The target was a TPR repeat protein from Cryptosporidium, or possibly one domain of it. Its site was a helical surface mixing charged side chains with aliphatic and aromatic ones.

Target sequence: MPDKDKEIKVLKMQLDSNLSIAYLKLQDYPNAIHYANKALEYESNNLKALHHKCIALFELSEYKQCVECADIALKVEPNNVVFKKVRYNALLKQKQYISKSKKIVSCTI

Starting antibody Fv: VH: EVQLQQSGPELVKPGASVKMSCKASGYTFTSFSSHWVKQKPGQGLEWIGYINVSNGFKKYNEKFKGKATLTSDKSSSTAYMELSSLTSEDSAVYYCARGGDEWYWGQGTLVTVSA VL: DIVMTQSPATLSVTPGDRVSLSCRASQSVIFDLHWYRQKSHESPRLLIKYRKFLASGIPSRFSGSGSGSDFTLSINSVEPEDVGVYYCQNELFLPLTFGSGTKLEIK

A model of the two together, with the target as the first chain:
């Protein structure tokens, strides 16, 4: 039934979001991103999941992706100071990395 | 209609590498992760890993780290898997699958490693 | 890694029989358990998602039940086209894992 499909999707989104923050607290950033992405499959503008993903990406030094993630959140809530701050910090780190590097390197994890 | 068209069968020698493709159609490629699964002849299914094709994020089964490399090309809606340092244990059918709420599978690519 | 144990390994039945296939996870997968059927020389096809919901286009003779670590796939009246190998899948924790399969045969 359609209503049960919606209920399961909501419960699944909540479960994946909770797993994301649990893995953040364990400092397991790759798994935190995995579950944040799963939650975002159900609700692409979920601010909690986007925040968990931004934190994990920043800690993995994936600053370009962190900025992209924050930009998605700021489209939903343009005045959100948390995402403005994380975006600014990631841009600053991205500039530092660009100025230090003279070689082209794949940043694949 | 969701379709995943995989590249044709490969006959390769031990120690070589092979790169296979999985071309997606019938859905927005960047909205779903692409998964890869191994099946040895007459045996069960073994998950290799996935790639989030929108941002390149990957997770591998530890068993396949160093063996498999997952990539994608957004412009052609194609996911790729490269297998390196092939041995007879790598002889199998390799499936790609679109993740999400319901998985959809490609037809498989047969890899045969023969001395 | 979560080990998915399926039983029986082989099930031989007569068309019209009601059958049940078992899948047990070594750790709870809560409700992130899916069932697939693989016919000879074909790719797997999703039958049941999240332990109990029919996938698109799957006949109502298929049903699923269970939660946590113990799950059952039921076919209330087996048809000849149901021959194949049935797999359960853990999708909750990485690495994703599949059961060893139950081969369904017609006598």
């Amino acid at each position: 039934m359609p209503d049960k499909d919606k209920e399961i999707k909501v419960l699944k989104m909540q479960l994946d979001s909770n797993l994301s923050i649990a893995y953040l607290k364990l400092q397991d950033y790759p798994n935190a991103i995995h579950y944040a992405n799963k939650a975002l499959e159900y609700e692409s503008n979920n601010l909690k999941a986007l925040h968990h993903k931004c934190i994990a990406l920043f800690e993995l030094s994936e600053y370009k992706q962190c900025v992209e993630c924050a930009d998605i959140a700021l489209k939903v809530e343009p005045n959100n100071v948390v995402f403005k701050k994380v975006r600014y910090n990631a841009l600053l780190k991205q500039k530092q990395y660009i100025s230090k590097s003279k070689k082209i390197v794949s940043c694949t994890i | 209609e969701v379709q995943l068209q995989q590249s044709g069968p490969e006959l390769v020698k031990p120690g070589a590498s092979v790169k296979m493709s999985c071309k997606a159609s019938g859905y927005t490629f960047t909205s779903f992760s692409s998964h890869w699964v191994k099946q040895k002849p007459g045996q069960g299914l073994e998950w290799i890993g996935y790639i989030n094709v929108s941002n390149g994020f990957k997770k591998y089964n530890e068993k396949f780290k160093g063996k498999a490399t997952l990539t994608s090309d957004k412009s052609s809606s194609t996911a790729y898997m490269e297998l390196s340092s092939l041995t007879s244990e790598d002889s199998a059918v390799y499936y790609c699958a679109r993740g999400g709420d319901e998985w959809y599978w490609g037809q498989g690519t047969l890899v045969t490693v023969s001395a | 890694d979560i080990v998915m144990t399926q039983s029986p390994a082989t099930l031989s039945v007569t068309p019209g029989d009601r059958v049940s296939l078992s899948c047990r996870a070594s750790q709870s997968v809560i409700f992130d358990l899916h069932w697939y059927r693989q016919k000879s020389h074909e790719s797997p096809r999703l039958l049941i998602k999240y332990r109990k919901f029919l996938a698109s286009g799957i006949p109502s003779r298929f049903s699923g039940s269970g939660s946590g670590s113990d799950f059952t796939l039921s076919i209330n009246s087996v048809e000849p086209e149901d021959v194949g190998v049935y797999y359960c899948q853990n999708e909750l924790f990485l690495p994703l894992t599949f059961g060893s399969g139950t081969k369904l045969e017609i006598k």

All structures and binding effects described here were computed by a model, not measured. Numbering is sequential along each chain, and residues without a heavy-chain or light-chain label belong to the target.

Initially, light-chain Ile30, Phe31, Tyr50 and Phe53 covered a helical stretch from Lys4 to Leu15, while light-chain Asp32 and Glu91 formed salt bridges with Lys12 and Lys38, respectively. Heavy-chain Tyr50 and light-chain Leu94 met His34, and heavy-chain Phe57 lay against Pro30 and Ile33.

The first variant, heavy-chain F32Y and N55D, was predicted to boost binding greatly. Heavy-chain Asn55 had only grazed Lys53 and Gln65, whereas aspartate formed a salt bridge with Lys53 and a hydrogen bond to Asn37. Heavy-chain Phe57 also reached His34, and heavy-chain Asp101 hydrogen-bonded to Tyr42. Heavy-chain position 32 made no steady contact either way, so the new charge pair was the likelier cause, although neither mutation was tested alone. Both were carried forward in the running best.

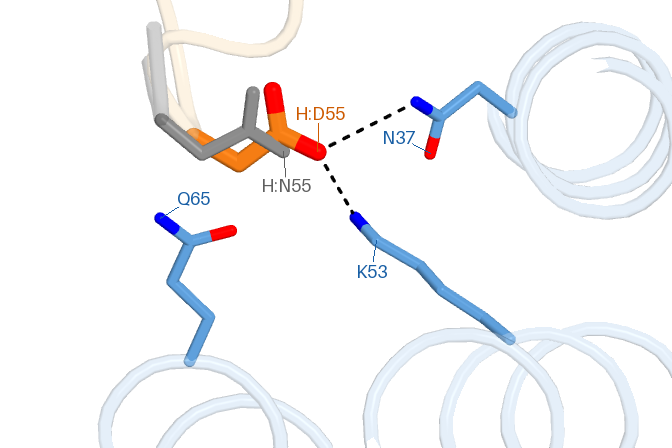
Heavy-chain N55D is shown with target Asn37, Lys53 and Gln65, with the old side chain gray, the new one orange and target residues blue. The close-ups each come from a single predicted structure, whose polar contacts are dashed; the text counts only contacts that most of the models share.

Heavy-chain F57Y with light-chain F53I was strongly disfavored by the calculation. Heavy-chain Phe57 had covered Pro30, Ile33 and His34, and light-chain Phe53 had rested on Lys4 and Ile8. The variant could not be placed reliably, so any penalty for adding a hydroxyl or removing a ring remained conjecture.

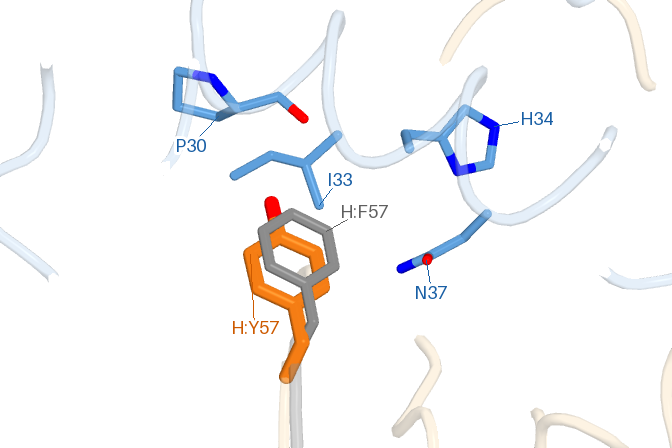
Heavy-chain F57Y is overlaid on the earlier pose beside target Pro30, Ile33, His34 and Asn37.

Light-chain L92I and F93V were expected to hurt considerably. Light-chain Leu92 had touched Leu15 and made a backbone hydrogen bond to Tyr35, while light-chain Phe93 only brushed Leu19, Tyr23 and Tyr35. No dependable complex emerged; adjacent beta-branched residues may have distorted the loop.

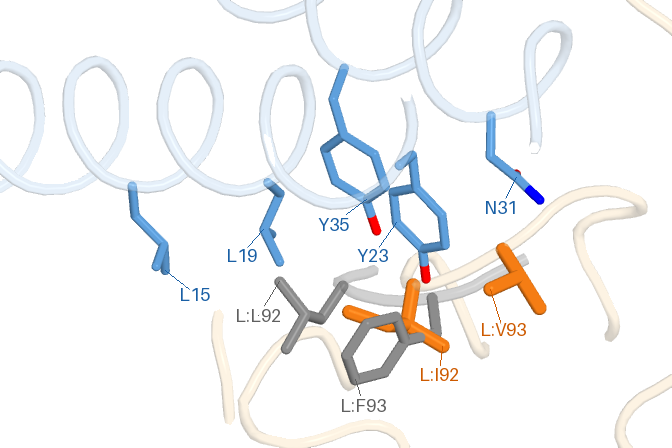
Light-chain L92I and F93V are shown with target Leu15, Leu19, Tyr23, Asn31 and Tyr35.

The variant with light-chain I30Y and F93P was far inferior by the score. Light-chain Ile30 had packed against Leu15, whereas light-chain Phe93 was peripheral. The new arrangement was uncertain, but tyrosine might have crowded Leu15, or proline might have constrained the backbone unfavorably.

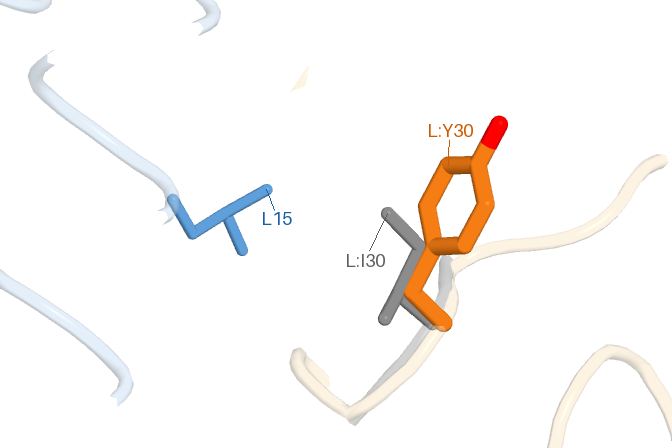
Light-chain I30Y is overlaid on the earlier pose beside target Leu15.

Heavy-chain D101F with light-chain V29I was predicted to be helpful. Heavy-chain Asp101 had offered a hydrogen bond to Tyr42; phenylalanine instead packed against Asp5, Ile8, Lys9 and Tyr42. Even charged residues have carbon segments that a ring can cover, and this broader packing plausibly outweighed the lost bond. Light-chain position 29 had no lasting contact before or after, though an indirect contribution remained possible. Both mutations joined the running best.

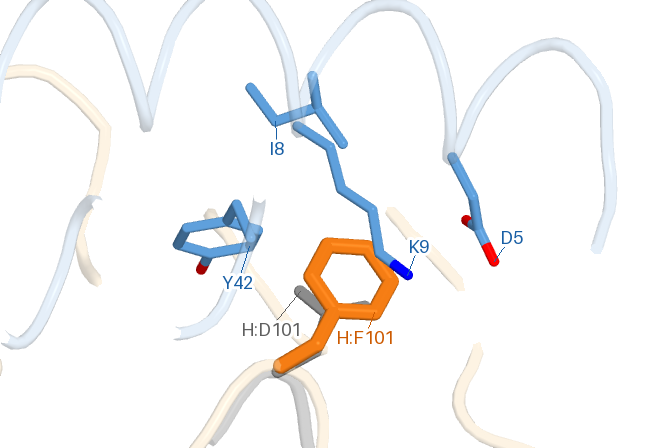
Heavy-chain D101F is shown with target Asp5, Ile8, Lys9 and Tyr42.

Heavy-chain D55I and light-chain F53L were predicted to diminish binding. The isoleucine touched Lys53 and Leu57 and made a backbone hydrogen bond to Gln65, but gave up the salt bridge and the Asn37 bond. The light-chain leucine still met Lys4 and Ile8. Elsewhere, heavy-chain Ser33 and Asn52 gained contacts while heavy-chain Phe57 lost His34. The new interactions apparently could not replace those surrendered.

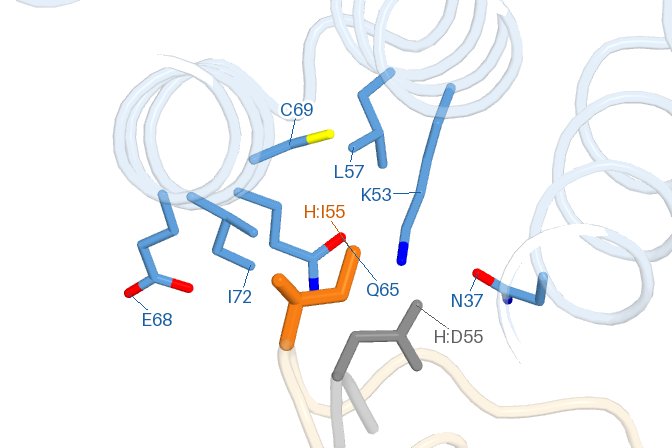
Heavy-chain D55I is shown with target residues including Asn37, Lys53, Leu57 and Gln65.

The calculation strongly disfavored heavy-chain D55V with G100Y. Valine touched Lys53 without pairing its charge or bonding to Asn37. Tyrosine lay against Glu41 and Tyr42, where glycine had scarcely reached Glu41, but heavy-chain Phe57 lost His34 and light-chain Phe31 lost Leu11. Added bulk may have shifted the interface, compounding the loss of the aspartate.

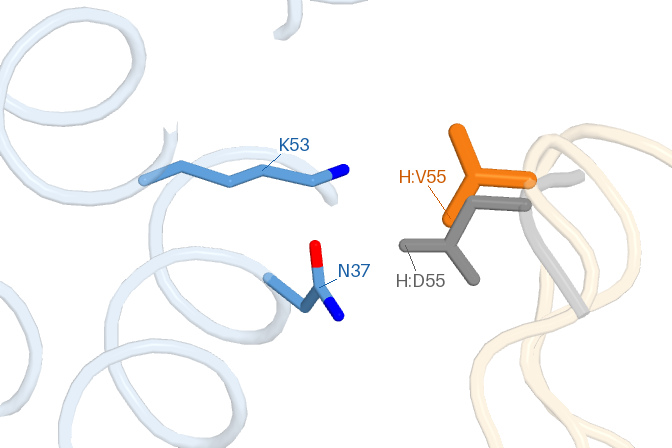
Heavy-chain D55V is shown with target Asn37 and Lys53.

Heavy-chain Y50H with light-chain L94F was expected to hurt. The tyrosine had both packed against and hydrogen-bonded to His34, which the shorter histidine hardly reached. The new phenylalanine kept leucine's His34 contact and added Tyr35 and Lys38, while heavy-chain Phe57 traded Pro30 and His34 for Leu57. A looser hold around His34 probably outweighed the gains.

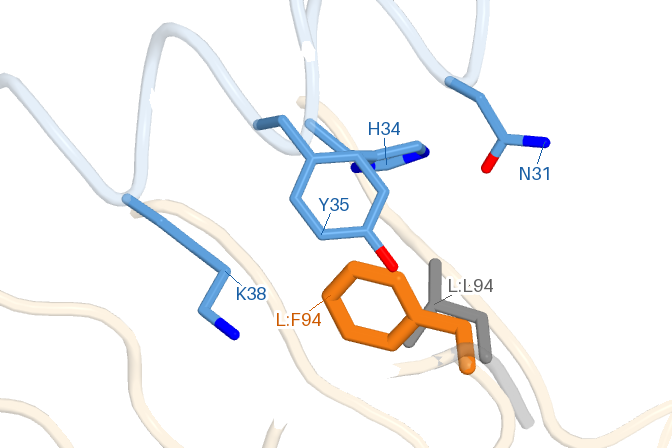
Light-chain L94F is shown with target Asn31, His34, Tyr35 and Lys38.

Combining heavy-chain F57P with light-chain D32G was predicted to be very harmful. It removed both the ring covering Pro30, Ile33 and His34 and the carboxylate paired with Lys12. Proline and glycine can also reshape loops, but no trustworthy structure was available to show this.

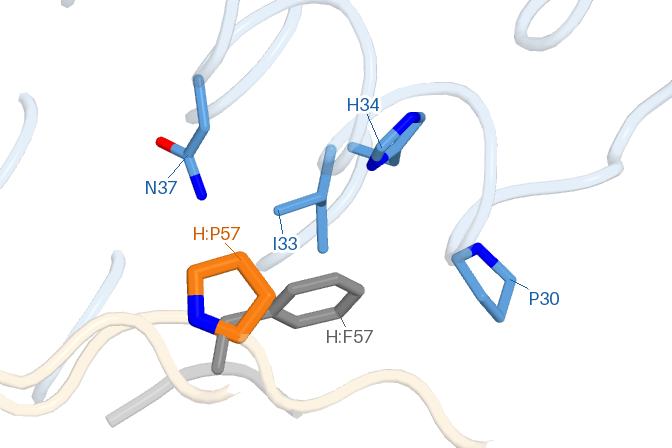
Heavy-chain F57P is overlaid on the earlier pose beside target Pro30, Ile33, His34 and Asn37.

Heavy-chain S31Y and D55Y were predicted to diminish binding sharply. Heavy-chain Tyr31 reached Ser44, where serine had only skimmed Glu41. Heavy-chain Tyr55 lay against Lys53 and Ile72 without aspartate's polar bonds, and heavy-chain Phe57 lost His34. Again, packing seemed a poor substitute for charge pairing at Lys53.

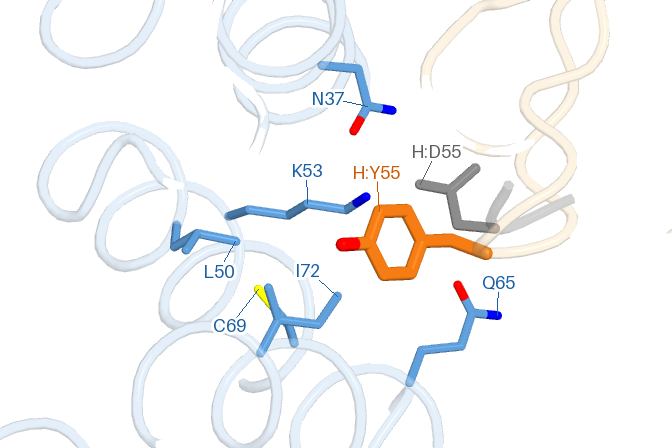
Heavy-chain D55Y is shown with target residues including Asn37, Lys53 and Ile72.

Light-chain F31Y with L94F was far inferior by the score. In the running best, light-chain Phe31 contacted Ile8, Leu11, Lys12 and Leu15; tyrosine replaced the Leu11 packing with a hydrogen bond to that residue's backbone. Light-chain position 94 met His34 either way. Burying a hydroxyl can be costly, but these modest contact changes did not explain so large a drop.

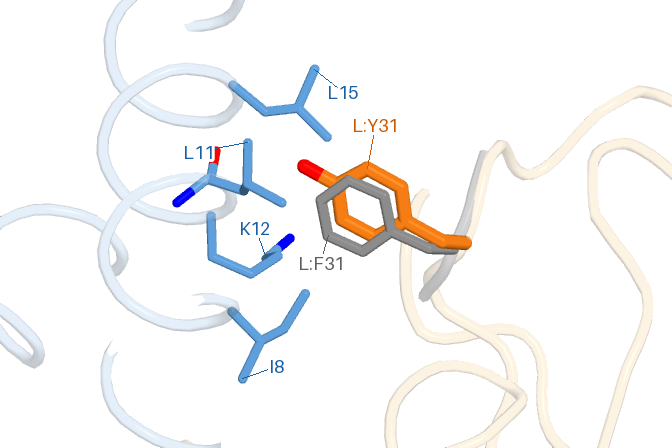
Light-chain F31Y is shown with target Ile8, Leu11, Lys12 and Leu15.

Heavy-chain S33H with light-chain D32E was disfavored by the calculation. Serine had hydrogen-bonded to Glu41, and histidine offered it packing and a backbone hydrogen bond. Glutamate kept the Lys12 salt bridge and added Leu15, while remaining near the like-charged Asp16. The contacts gave no clear reason for the decline.

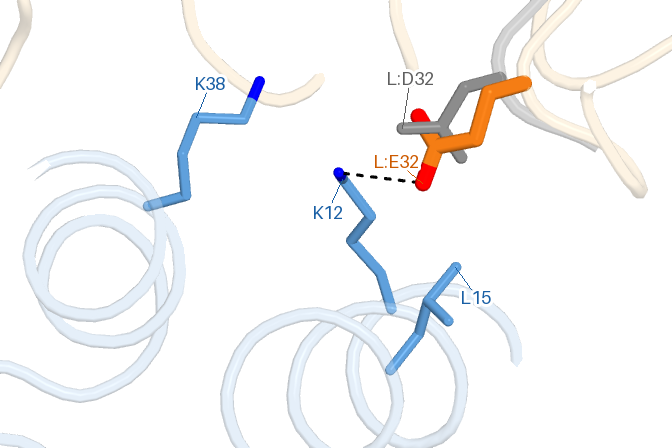
Light-chain D32E is shown with target Lys12, Leu15 and Lys38.

Heavy-chain F57L and light-chain D32N were expected to hurt badly. The modelled complex was too uncertain to interpret. Leucine lacks the flat face that had covered Pro30, Ile33 and His34, and neutral asparagine cannot form a salt bridge with Lys12, so either could have contributed.

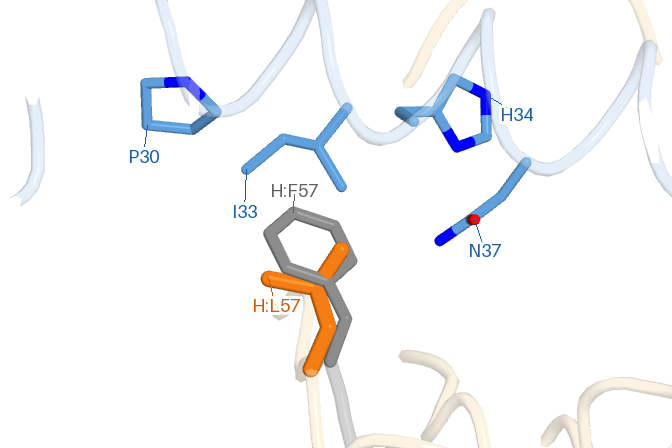
Heavy-chain F57L is overlaid on the earlier pose beside target Pro30, Ile33, His34 and Asn37.

Heavy-chain F101D with light-chain E91L was predicted to be very harmful. The reversion removed the ring contacting Asp5, Ile8, Lys9 and Tyr42, and no credible placement resulted. Light-chain Glu91 by then only grazed Lys38, but because earlier designs had tolerated heavy-chain Asp101, the leucine may have added to the damage.

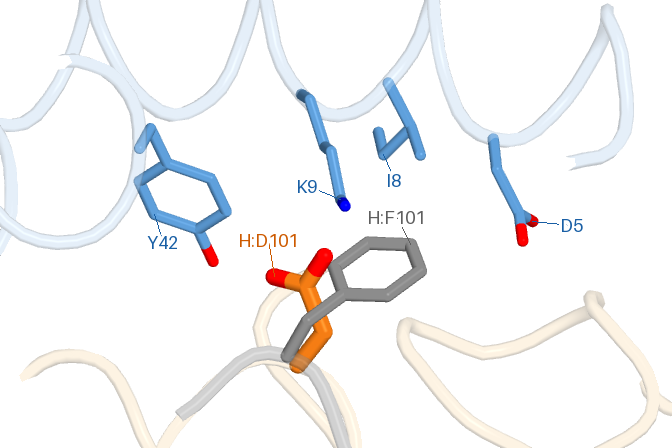
Heavy-chain F101D is overlaid on the earlier pose beside target Asp5, Ile8, Lys9 and Tyr42.

Light-chain K49E and Y50F were predicted to diminish binding. Light-chain Lys49, a framework residue, had formed a salt bridge with Asp5, whereas glutamate found no stable partner. Phenylalanine preserved tyrosine's packing against Ile8 and Lys12 but lacked the hydroxyl for bonding to Tyr42. Either polar loss could have mattered.

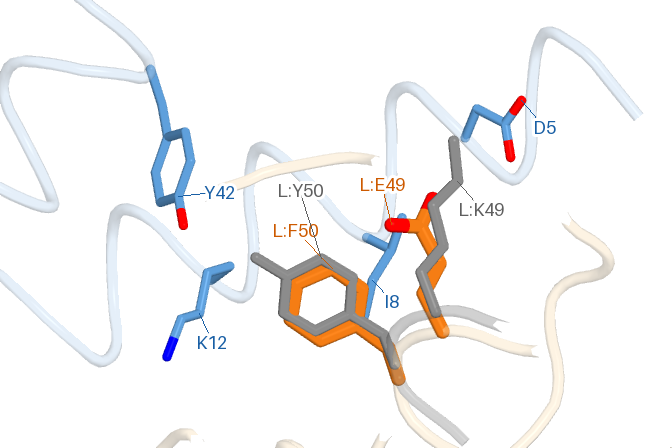
Light-chain K49E and Y50F are shown with target Asp5, Ile8, Lys12 and Tyr42.

Heavy-chain F57I with light-chain F93Y was inferior by the score. Isoleucine retained Ile33 but lost Pro30 and His34, while light-chain position 93 stayed marginal. Reduced coverage seemed the likelier cause, despite a new backbone hydrogen bond from heavy-chain Asp55 to Gln65.

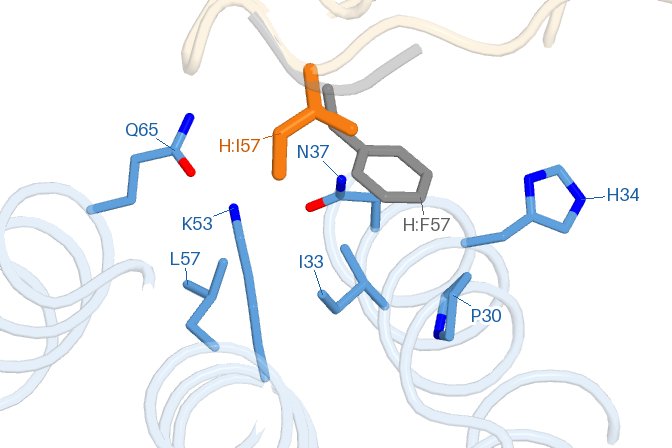
Heavy-chain F57I is shown with target residues including Pro30, Ile33, His34 and Gln65.

The overall best design carried heavy-chain F32Y, N55D and D101F with light-chain V29I. It was far superior to the start by the score, and its interface was predicted with confidence.

Final sequence: VH: EVQLQQSGPELVKPGASVKMSCKASGYTFTSYSSHWVKQKPGQGLEWIGYINVSDGFKKYNEKFKGKATLTSDKSSSTAYMELSSLTSEDSAVYYCARGGFEWYWGQGTLVTVSA VL: DIVMTQSPATLSVTPGDRVSLSCRASQSIIFDLHWYRQKSHESPRLLIKYRKFLASGIPSRFSGSGSGSDFTLSINSVEPEDVGVYYCQNELFLPLTFGSGTKLEIK

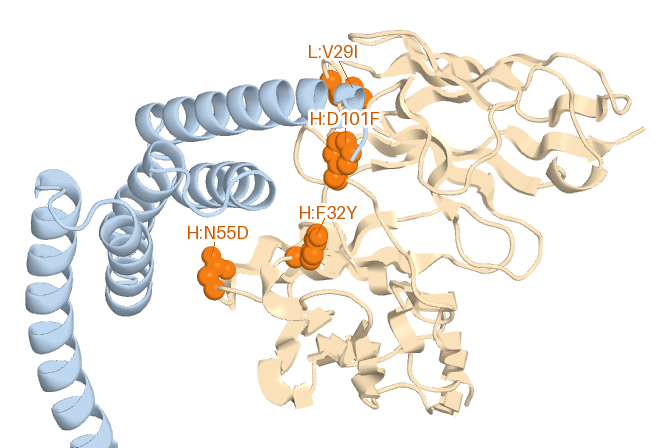
The whole final complex is shown with the target pale blue, the antibody pale orange and side chains differing from the start as orange spheres.

Against this target, the predictions favored aromatic packing supported by matched charges. The main rings were heavy-chain Phe101 against Ile8 and Tyr42, heavy-chain Phe57 over Pro30, Ile33 and His34, and light-chain Phe31 and Phe53 along the Lys4 to Leu15 stretch. Aliphatic light-chain Ile30 and Leu94 covered Leu15 and His34. The favored charges were heavy-chain Asp55 for Lys53, light-chain Asp32 for Lys12 and light-chain Lys49 for Asp5. Hydrogen bonds linked heavy-chain Tyr50 to His34, heavy-chain Ser33 to Glu41 and light-chain Tyr50 to Tyr42.

The predictions disfavored trading these polar partners for hydrophobic bulk, replacing heavy-chain Phe57, or putting proline or glycine into the contacting loops at the positions tried. Neither conservative substitutions nor extra contacts guaranteed improvement. Because every variant paired two mutations, these preferences for individual positions remained inferences.